Replacements in a nanobody against a DUF4160 domain-containing protein

The target is a DUF4160 domain-containing protein from Cyanophyceae.

Target sequence: MPTIWREDGFEIRVNPNDHEPAHVHVFKSGGELKVQIQGDVSPLINWGMKDKDAAKACILVNKCRKQLLKAWEDIHG

Starting nanobody, numbered sequentially along the chain: QVQLVESGGGSVQAGGSLRLSCAASGSTTSNYNMGWFRQAPGKEREGVAALYSIDGSTYYADSVKGRFTVSLDNAKNTVYLQMNSLKPEDTALYYCAAFRYFGPEPPRDEDVAYWGQGTQVTVSA

Folding the sequences together gives this model.
Amino acid sequence: MPTIWREDGFEIRVNPNDHEPAHVHVFKSGGELKVQIQGDVSPLINWGMKDKDAAKACILVNKCRKQLLKAWEDIHG
Amino acid sequence: QVQLVESGGGSVQAGGSLRLSCAASGSTTSNYNMGWFRQAPGKEREGVAALYSIDGSTYYADSVKGRFTVSLDNAKNTVYLQMNSLKPEDTALYYCAAFRYFGPEPPRDEDVAYWGQGTQVTVSA
């Protein structure tokens, strides 16, 4: 699962085996958040990420949404 | 089956210049970010320069800013590293790399999907 972005202890990754709609996996401090990036950025599933970190993760994903979509398209084709 | 082939390494005196080339197979430069890493003897491999495919923006390590320039020739599927004002501390094995990482932090070895074989650069005092 390649890493696309690192910032402030967050890592954002794209899984090559995932399906549309386009989404990413955000990691922080042992927590994971699945975030949709096709259309509006929205959280989908939270696996142990603290609520304040999940809010920051969505802000970060929205900031680099263009780069994350590029990575999704290059990986999934 | 991505292949990256570096060339242009060699020996040069301090203050000199070299241009490294990395010929990439297929459509690699359109599907990956491209960059250069280096490893000096006894040191960990470090990112030197990167060119991001989305907008052509670049990253440079602080130690090479203003001296090194990364560029792309789309017609040749080739990425270059122009190294000016070389110093003995630039002596290293230089690797071409293809990766998916776009972030503001330096790219790491673990971000690299494909490596070249490396080309040696030696800078004498």

All structures and effects described here come from computation and were not measured by experiment.

Trial 1. If the binder takes on Tyr101→Trp, its engagement with the target will likely be severely impaired. In the starting design, our first reference, this CDR3 tyrosine lies against target Thr3, Ile4, Trp5 and Arg6, a stretch running into a strand. With tryptophan, no reliable binding pose emerges. The larger double ring may not fit where the tyrosine does.

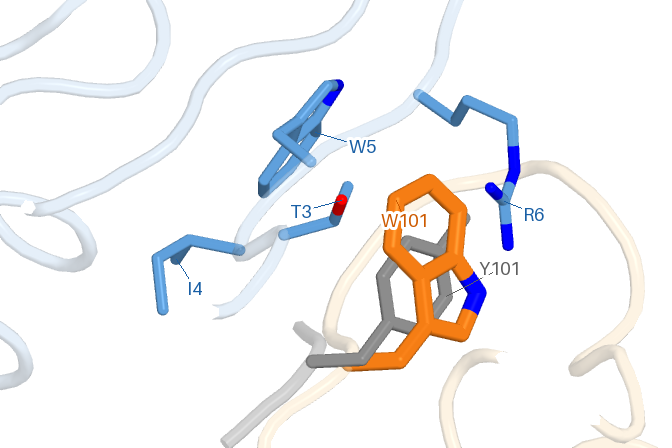
Tyr101→Trp beside target Thr3, Ile4, Trp5 and Arg6, with the old side chain gray, the new one orange and target residues blue. These views use one predicted model apiece and draw its polar contacts as dashes; the description keeps to bonds found in a majority of the models.

Trial 2. The predicted effect of Pro104→Leu on affinity is strongly detrimental. The CDR3 proline rests on target Trp5 and Glu7, whereas the leucine variant cannot be placed with confidence. Proline both restrains the backbone and stacks well on aromatic rings, and leucine probably substitutes poorly in these roles.

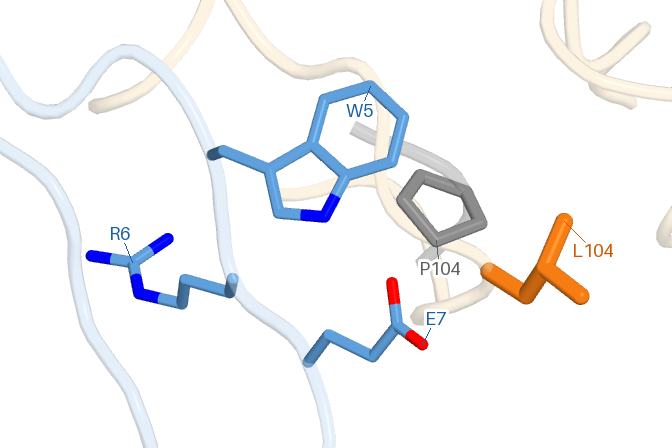
Pro104→Leu with target Trp5, Arg6 and Glu7.

Trial 3. For binding to the target, Gly103→Val is predicted to be very harmful. This CDR3 glycine forms a backbone-to-backbone hydrogen bond with target Ile4, and the valine variant has no dependable pose. A branched side chain could crowd that close approach or forbid a backbone shape that glycine adopts easily.

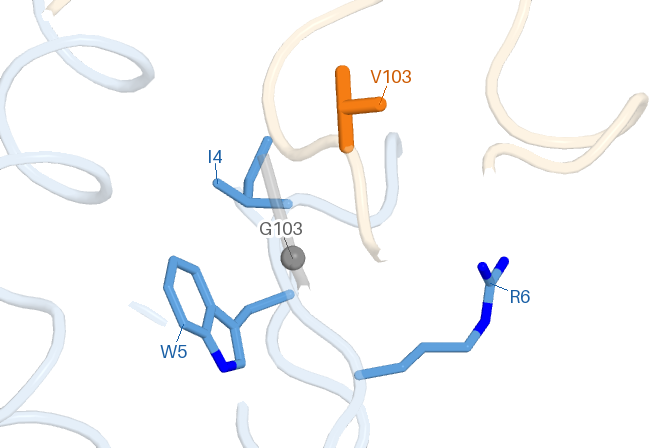
Gly103→Val laid onto the earlier design's pose, with target Ile4, Trp5 and Arg6.

Trial 4. Modelling Ser30→Arg suggests better binding to the target. The CDR1 serine makes a backbone hydrogen bond to Lys70 on the target's helix, while the arginine only grazes that lysine. The bond between binder Gly103 and target Ile4 also disappears, so the contacts do not explain the gain. The Arg30 variant becomes the reference.

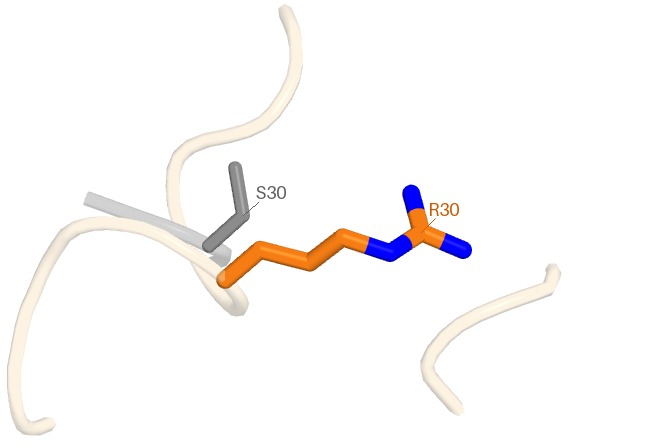
Ser30→Arg, with no target residue near enough to be drawn.

Trial 5. The sequence containing Ile54→Phe/Arg100→Phe is predicted to bind more loosely than the reference. In CDR2, Ile54 lies against the target's helical Lys66, Gln67 and Lys70, and phenylalanine keeps only the latter two. In CDR3, Phe100 retains the arginine's contacts with target Pro2, Asp74 and Ile75, but offers the aspartate no positive charge. Binder Tyr101 gains a backbone hydrogen bond with target Thr3. Either replacement could be behind the decline, and neither is kept.

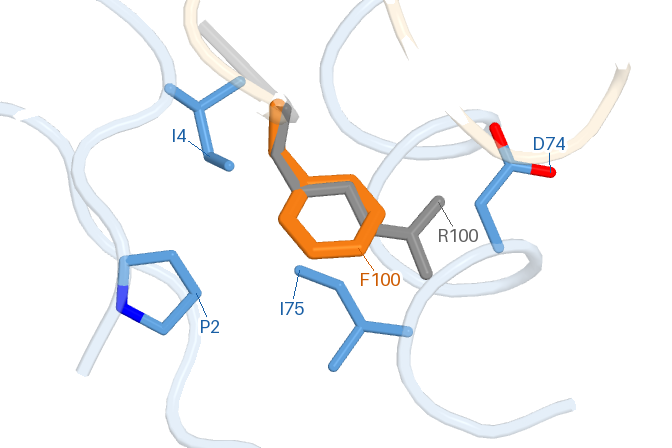
Arg100→Phe with target Pro2, Ile4, Asp74 and Ile75.

Trial 6. With Tyr101→Leu, the binder's engagement with the target will likely be impaired. Leucine still covers target Thr3, Ile4 and Trp5 and adds a backbone hydrogen bond with Thr3, but it no longer reaches Arg6. Taken with the tryptophan result, this suggests that tyrosine is well sized to span the whole stretch.

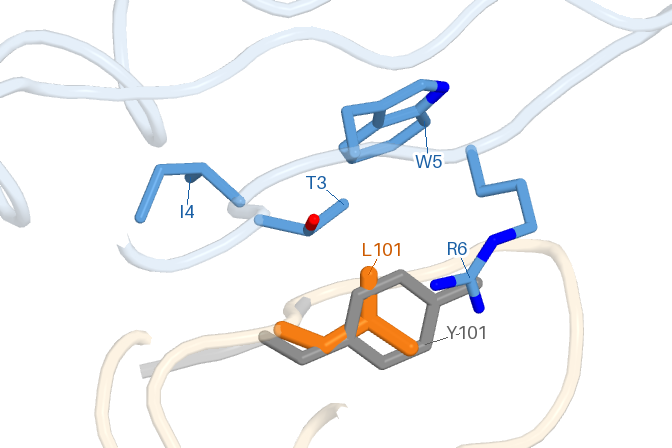
Tyr101→Leu with target Thr3, Ile4, Trp5 and Arg6.

Trial 7. The expected effect of Pro104→Phe on affinity is highly detrimental. Proline's contacts with target Trp5 and Glu7 give way to a complex with no trustworthy pose. Phenylalanine can in principle stack on tryptophan, but that apparently cannot make up for losing a compact residue that holds the loop in shape.

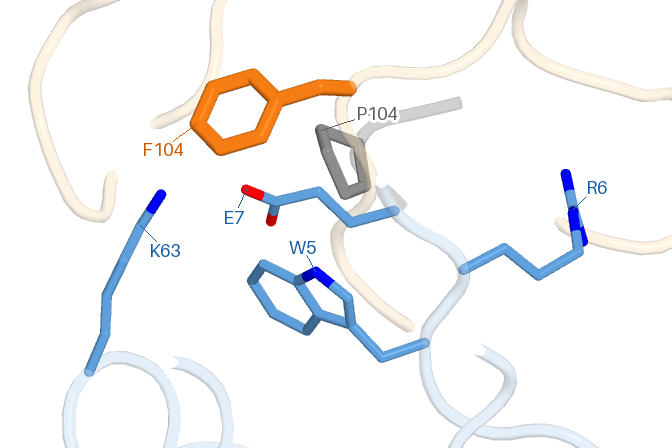
Pro104→Phe with target Trp5, Arg6, Glu7 and Lys63.

Trial 8. For binding to the target, Asn31→Ile/Gly103→Asn is predicted to be detrimental. The binder settles into a different pose. Position 31 in CDR1 trades a faint contact with target Asp74 for an equally faint one with Leu44. Gly103, which in the current reference hydrogen bonds to the backbone of target Arg6, becomes an asparagine with no stable contact. That fits a need for glycine, although the two replacements cannot be separated here.

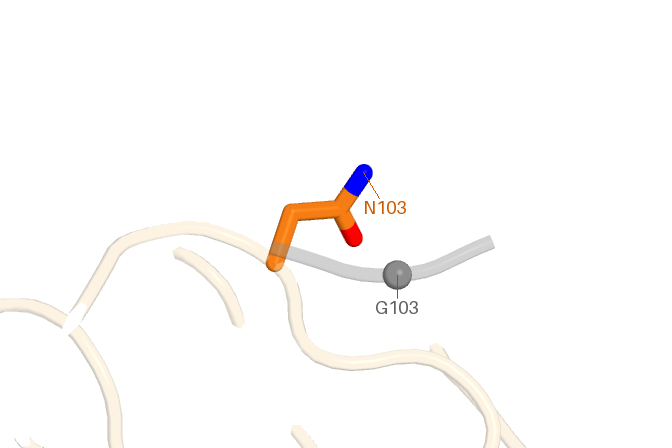
Gly103→Asn with the old binder laid onto the new pose and no target residue near enough to be drawn.

Trial 9. Modelling Tyr101→Leu/Pro104→Gln suggests much poorer binding. These two CDR3 residues together cover the target from Thr3 to Glu7, and replacing both leaves no convincing pose. Leu101 alone costs less and still has a defined pose, so the glutamine probably adds damage of its own.

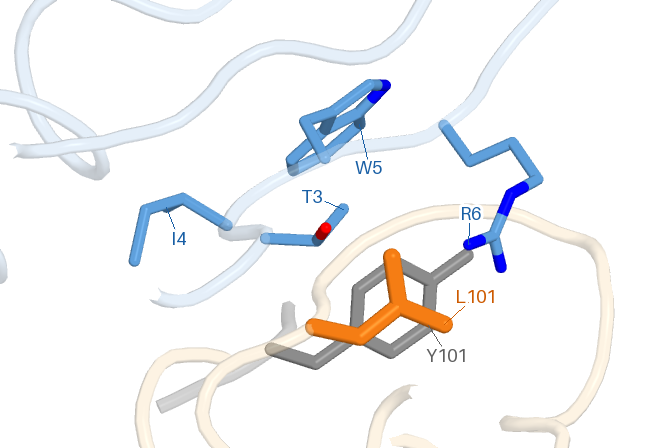
Tyr101→Leu with target Thr3, Ile4, Trp5 and Arg6.

Trial 10. The sequence containing Pro104→Trp is expected to bind far more loosely. Where proline sits against target Trp5 and Glu7, tryptophan yields no reliable arrangement. Extra aromatic surface seems to be of no use at a position that probably depends on proline's backbone geometry.

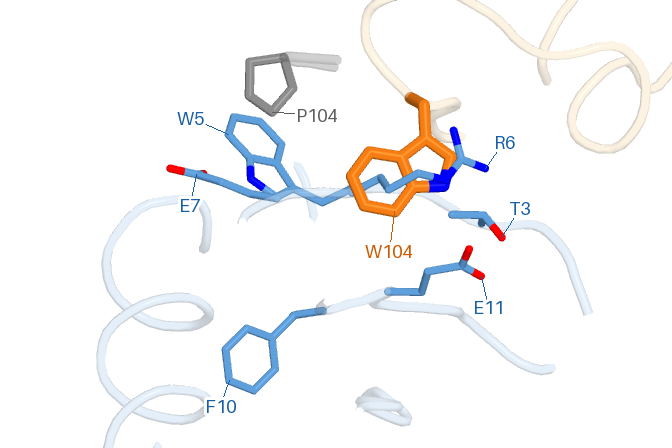
Pro104→Trp laid onto the earlier design's pose, with target Thr3, Trp5, Arg6, Glu7, Phe10 and Glu11.

Trial 11. If the binder takes on Ile54→Phe alone, its engagement will likely be greatly impaired. The phenylalanine touches the same target residues as the isoleucine, Lys66, Gln67 and Lys70, so the contacts alone do not account for the drop. A flat, larger ring may simply sit less well on the helix. The loss exceeds that in trial 5, hinting that Phe100 softens it there.

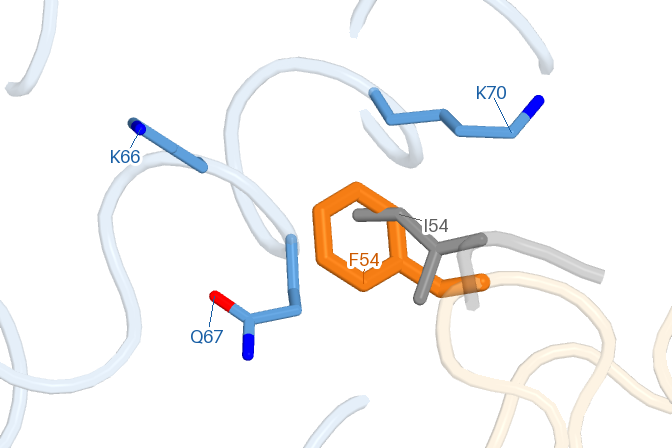
Ile54→Phe with target Lys66, Gln67 and Lys70.

Trial 12. The computed effect of Pro104→Val on affinity is strongly detrimental. No credible pose replaces the one in which proline meets target Trp5 and Glu7. This is informative because valine is hydrophobic and close to proline in size, so excess bulk is unlikely to be the whole problem at this position.

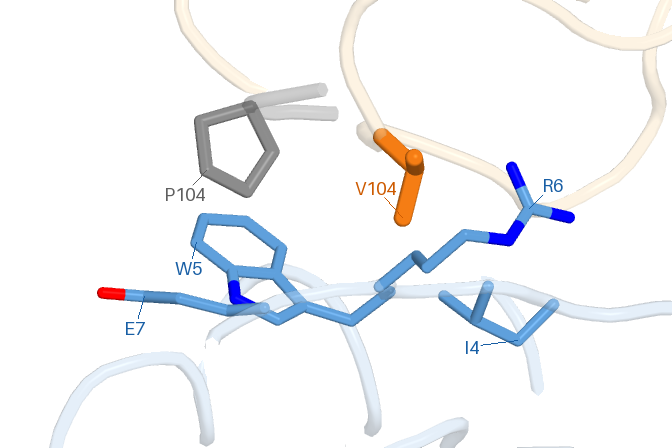
Pro104→Val laid onto the earlier design's pose, with target Ile4, Trp5, Arg6 and Glu7.

Trial 13. For binding to the target, Pro104→Gln alone is predicted to be very damaging. Glutamine could in principle hydrogen bond to target Glu7, one of proline's two partners, yet the pose is again unresolved. With aliphatic, aromatic and polar substitutes all faring alike, the simplest inference is that the loop needs the proline ring itself.

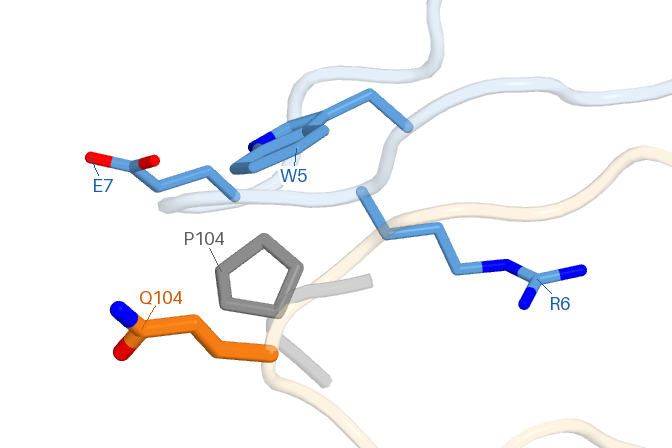
Pro104→Gln with target Trp5, Arg6 and Glu7.

Trial 14. Modelling Ile54→Ala suggests far poorer binding. Alanine keeps the contact with target Lys70 but gives up Lys66 and Gln67, and a new backbone hydrogen bond between binder Tyr101 and target Thr3 does not compensate. Since phenylalanine also does badly, this patch seems to need a medium-sized aliphatic group against the hydrocarbon stems of its polar side chains.

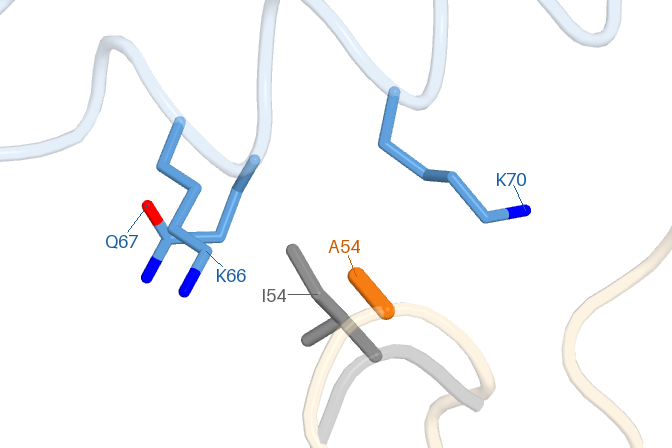
Ile54→Ala with target Lys66, Gln67 and Lys70.

Trial 15. The sequence containing Phe102→Leu is predicted to bind more loosely. This CDR3 phenylalanine bridges the target's strand and helix, touching Ile4, Trp5, Gln67 and Lys70 while hydrogen bonding to Ile4 backbone to backbone. Leucine keeps all of this except Lys70, and binder Gly103 regains its bond to Ile4. An aromatic ring probably fills the space beside target Trp5 better than leucine can.

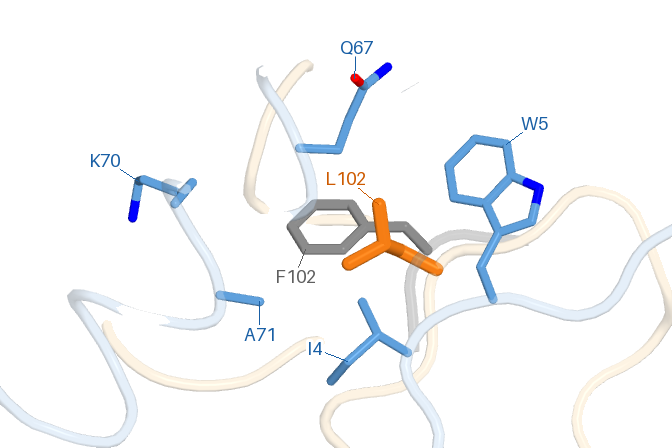
Phe102→Leu with target Ile4, Trp5, Gln67, Lys70 and Ala71.

Trial 16. If the binder takes on Asn31→Lys, its engagement with the target will likely be enhanced. Both the old and the new CDR1 side chain only brush target Asp74. A positive charge near that aspartate may help through longer-range attraction, though no salt bridge appears. Lys31 joins Arg30 in the reference.

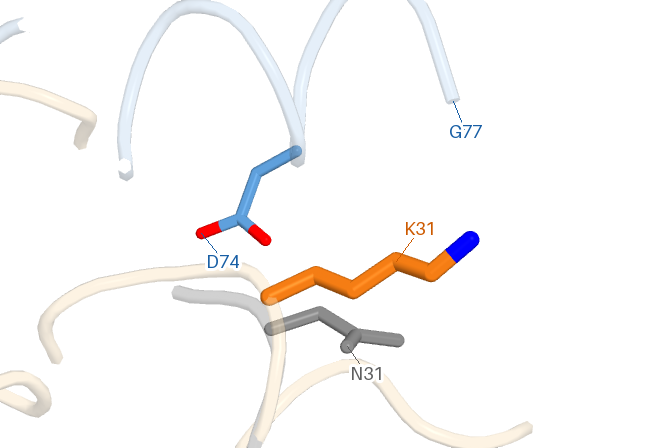
Asn31→Lys with target Asp74 and Gly77.

Trial 17. The predicted effect of Ser53→Ala on affinity is strongly detrimental. The CDR2 serine makes only marginal contact with target Lys70, and alanine makes no lasting contact at all. The backbone hydrogen bond that binder Arg30 forms to Lys70 in this reference is lost too. The serine hydroxyl may therefore help position CDR1 and CDR2 around that lysine.

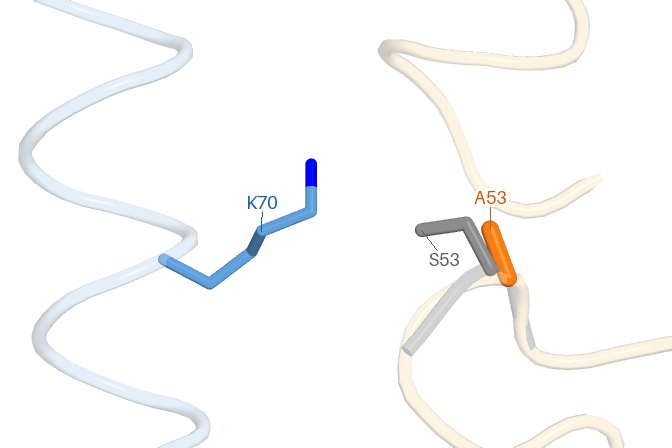
Ser53→Ala with target Lys70.

Trial 18. For binding to the target, Phe102→Tyr/Pro107→Leu is predicted to be beneficial. Tyr102 keeps an aromatic ring against target Ile4, Trp5 and Gln67, along with the backbone bond to Ile4. It loses Lys70, as Leu102 does, so that contact appears dispensable. Position 107, also in CDR3, has no persistent target contact as either proline or leucine. Binder Gly103 switches its backbone bond from target Arg6 to Ile4, and binder Glu105 gains a hydrogen bond to the backbone of target Asp8. The loop may be seated slightly differently, but neither replacement can be credited individually. Both are carried forward.

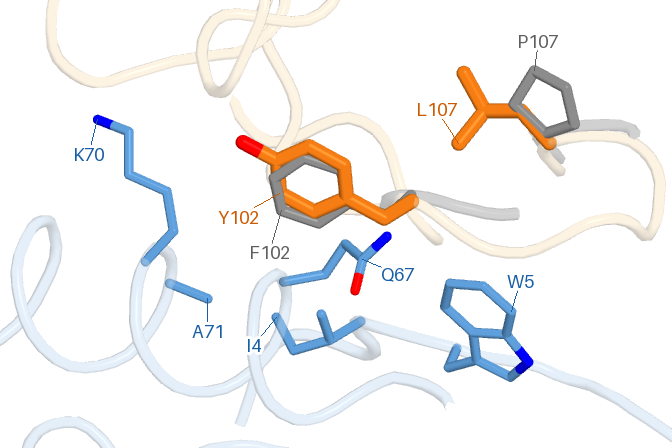
Phe102→Tyr/Pro107→Leu with target Ile4, Trp5, Gln67, Lys70 and Ala71.

The best design overall carries Ser30→Arg/Asn31→Lys/Phe102→Tyr/Pro107→Leu. Its modelled interface is confident, and it is predicted to bind far better than the starting nanobody.

Final sequence: QVQLVESGGGSVQAGGSLRLSCAASGSTTRKYNMGWFRQAPGKEREGVAALYSIDGSTYYADSVKGRFTVSLDNAKNTVYLQMNSLKPEDTALYYCAAFRYYGPEPLRDEDVAYWGQGTQVTVSA

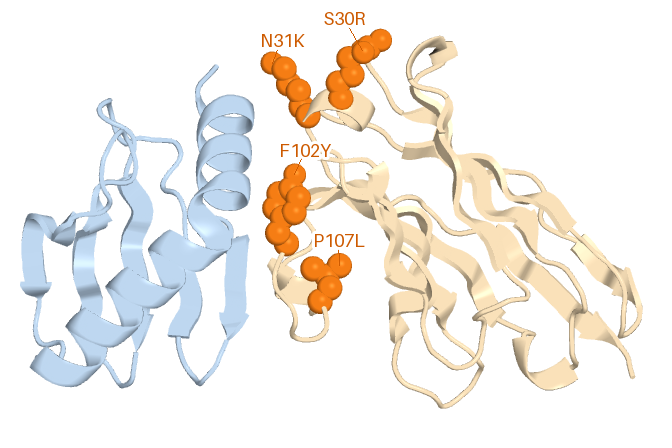
The final complex, with the target pale blue, the binder pale orange and the side chains that differ from the start as orange spheres.

So what does this target want? The predictions favor a CDR3 laid along the target from Thr3 to Glu7 and anchored by backbone hydrogen bonds to Ile4. That calls for tyrosine at binder position 101, an aromatic ring at 102, glycine at 103 and proline at 104. In the final model, binder Asp111 also forms a salt bridge with target Arg6, binder Arg108 forms one with target Glu11, and binder Arg100 lies against target Pro2, Asp74 and Ile75, though none of these was varied alone.

On the target's helix, the predictions favor isoleucine at binder position 54 against Lys66, Gln67 and Lys70, with serine beside it at 53. They also favor arginine at 30 and lysine at 31, at the edge of the interface near target Lys70 and Asp74. They argue against replacing the binder's Gly103 or Pro104, putting tryptophan or leucine at 101, using leucine at 102, swapping Ile54 for a much smaller or an aromatic residue, and removing the Ser53 hydroxyl.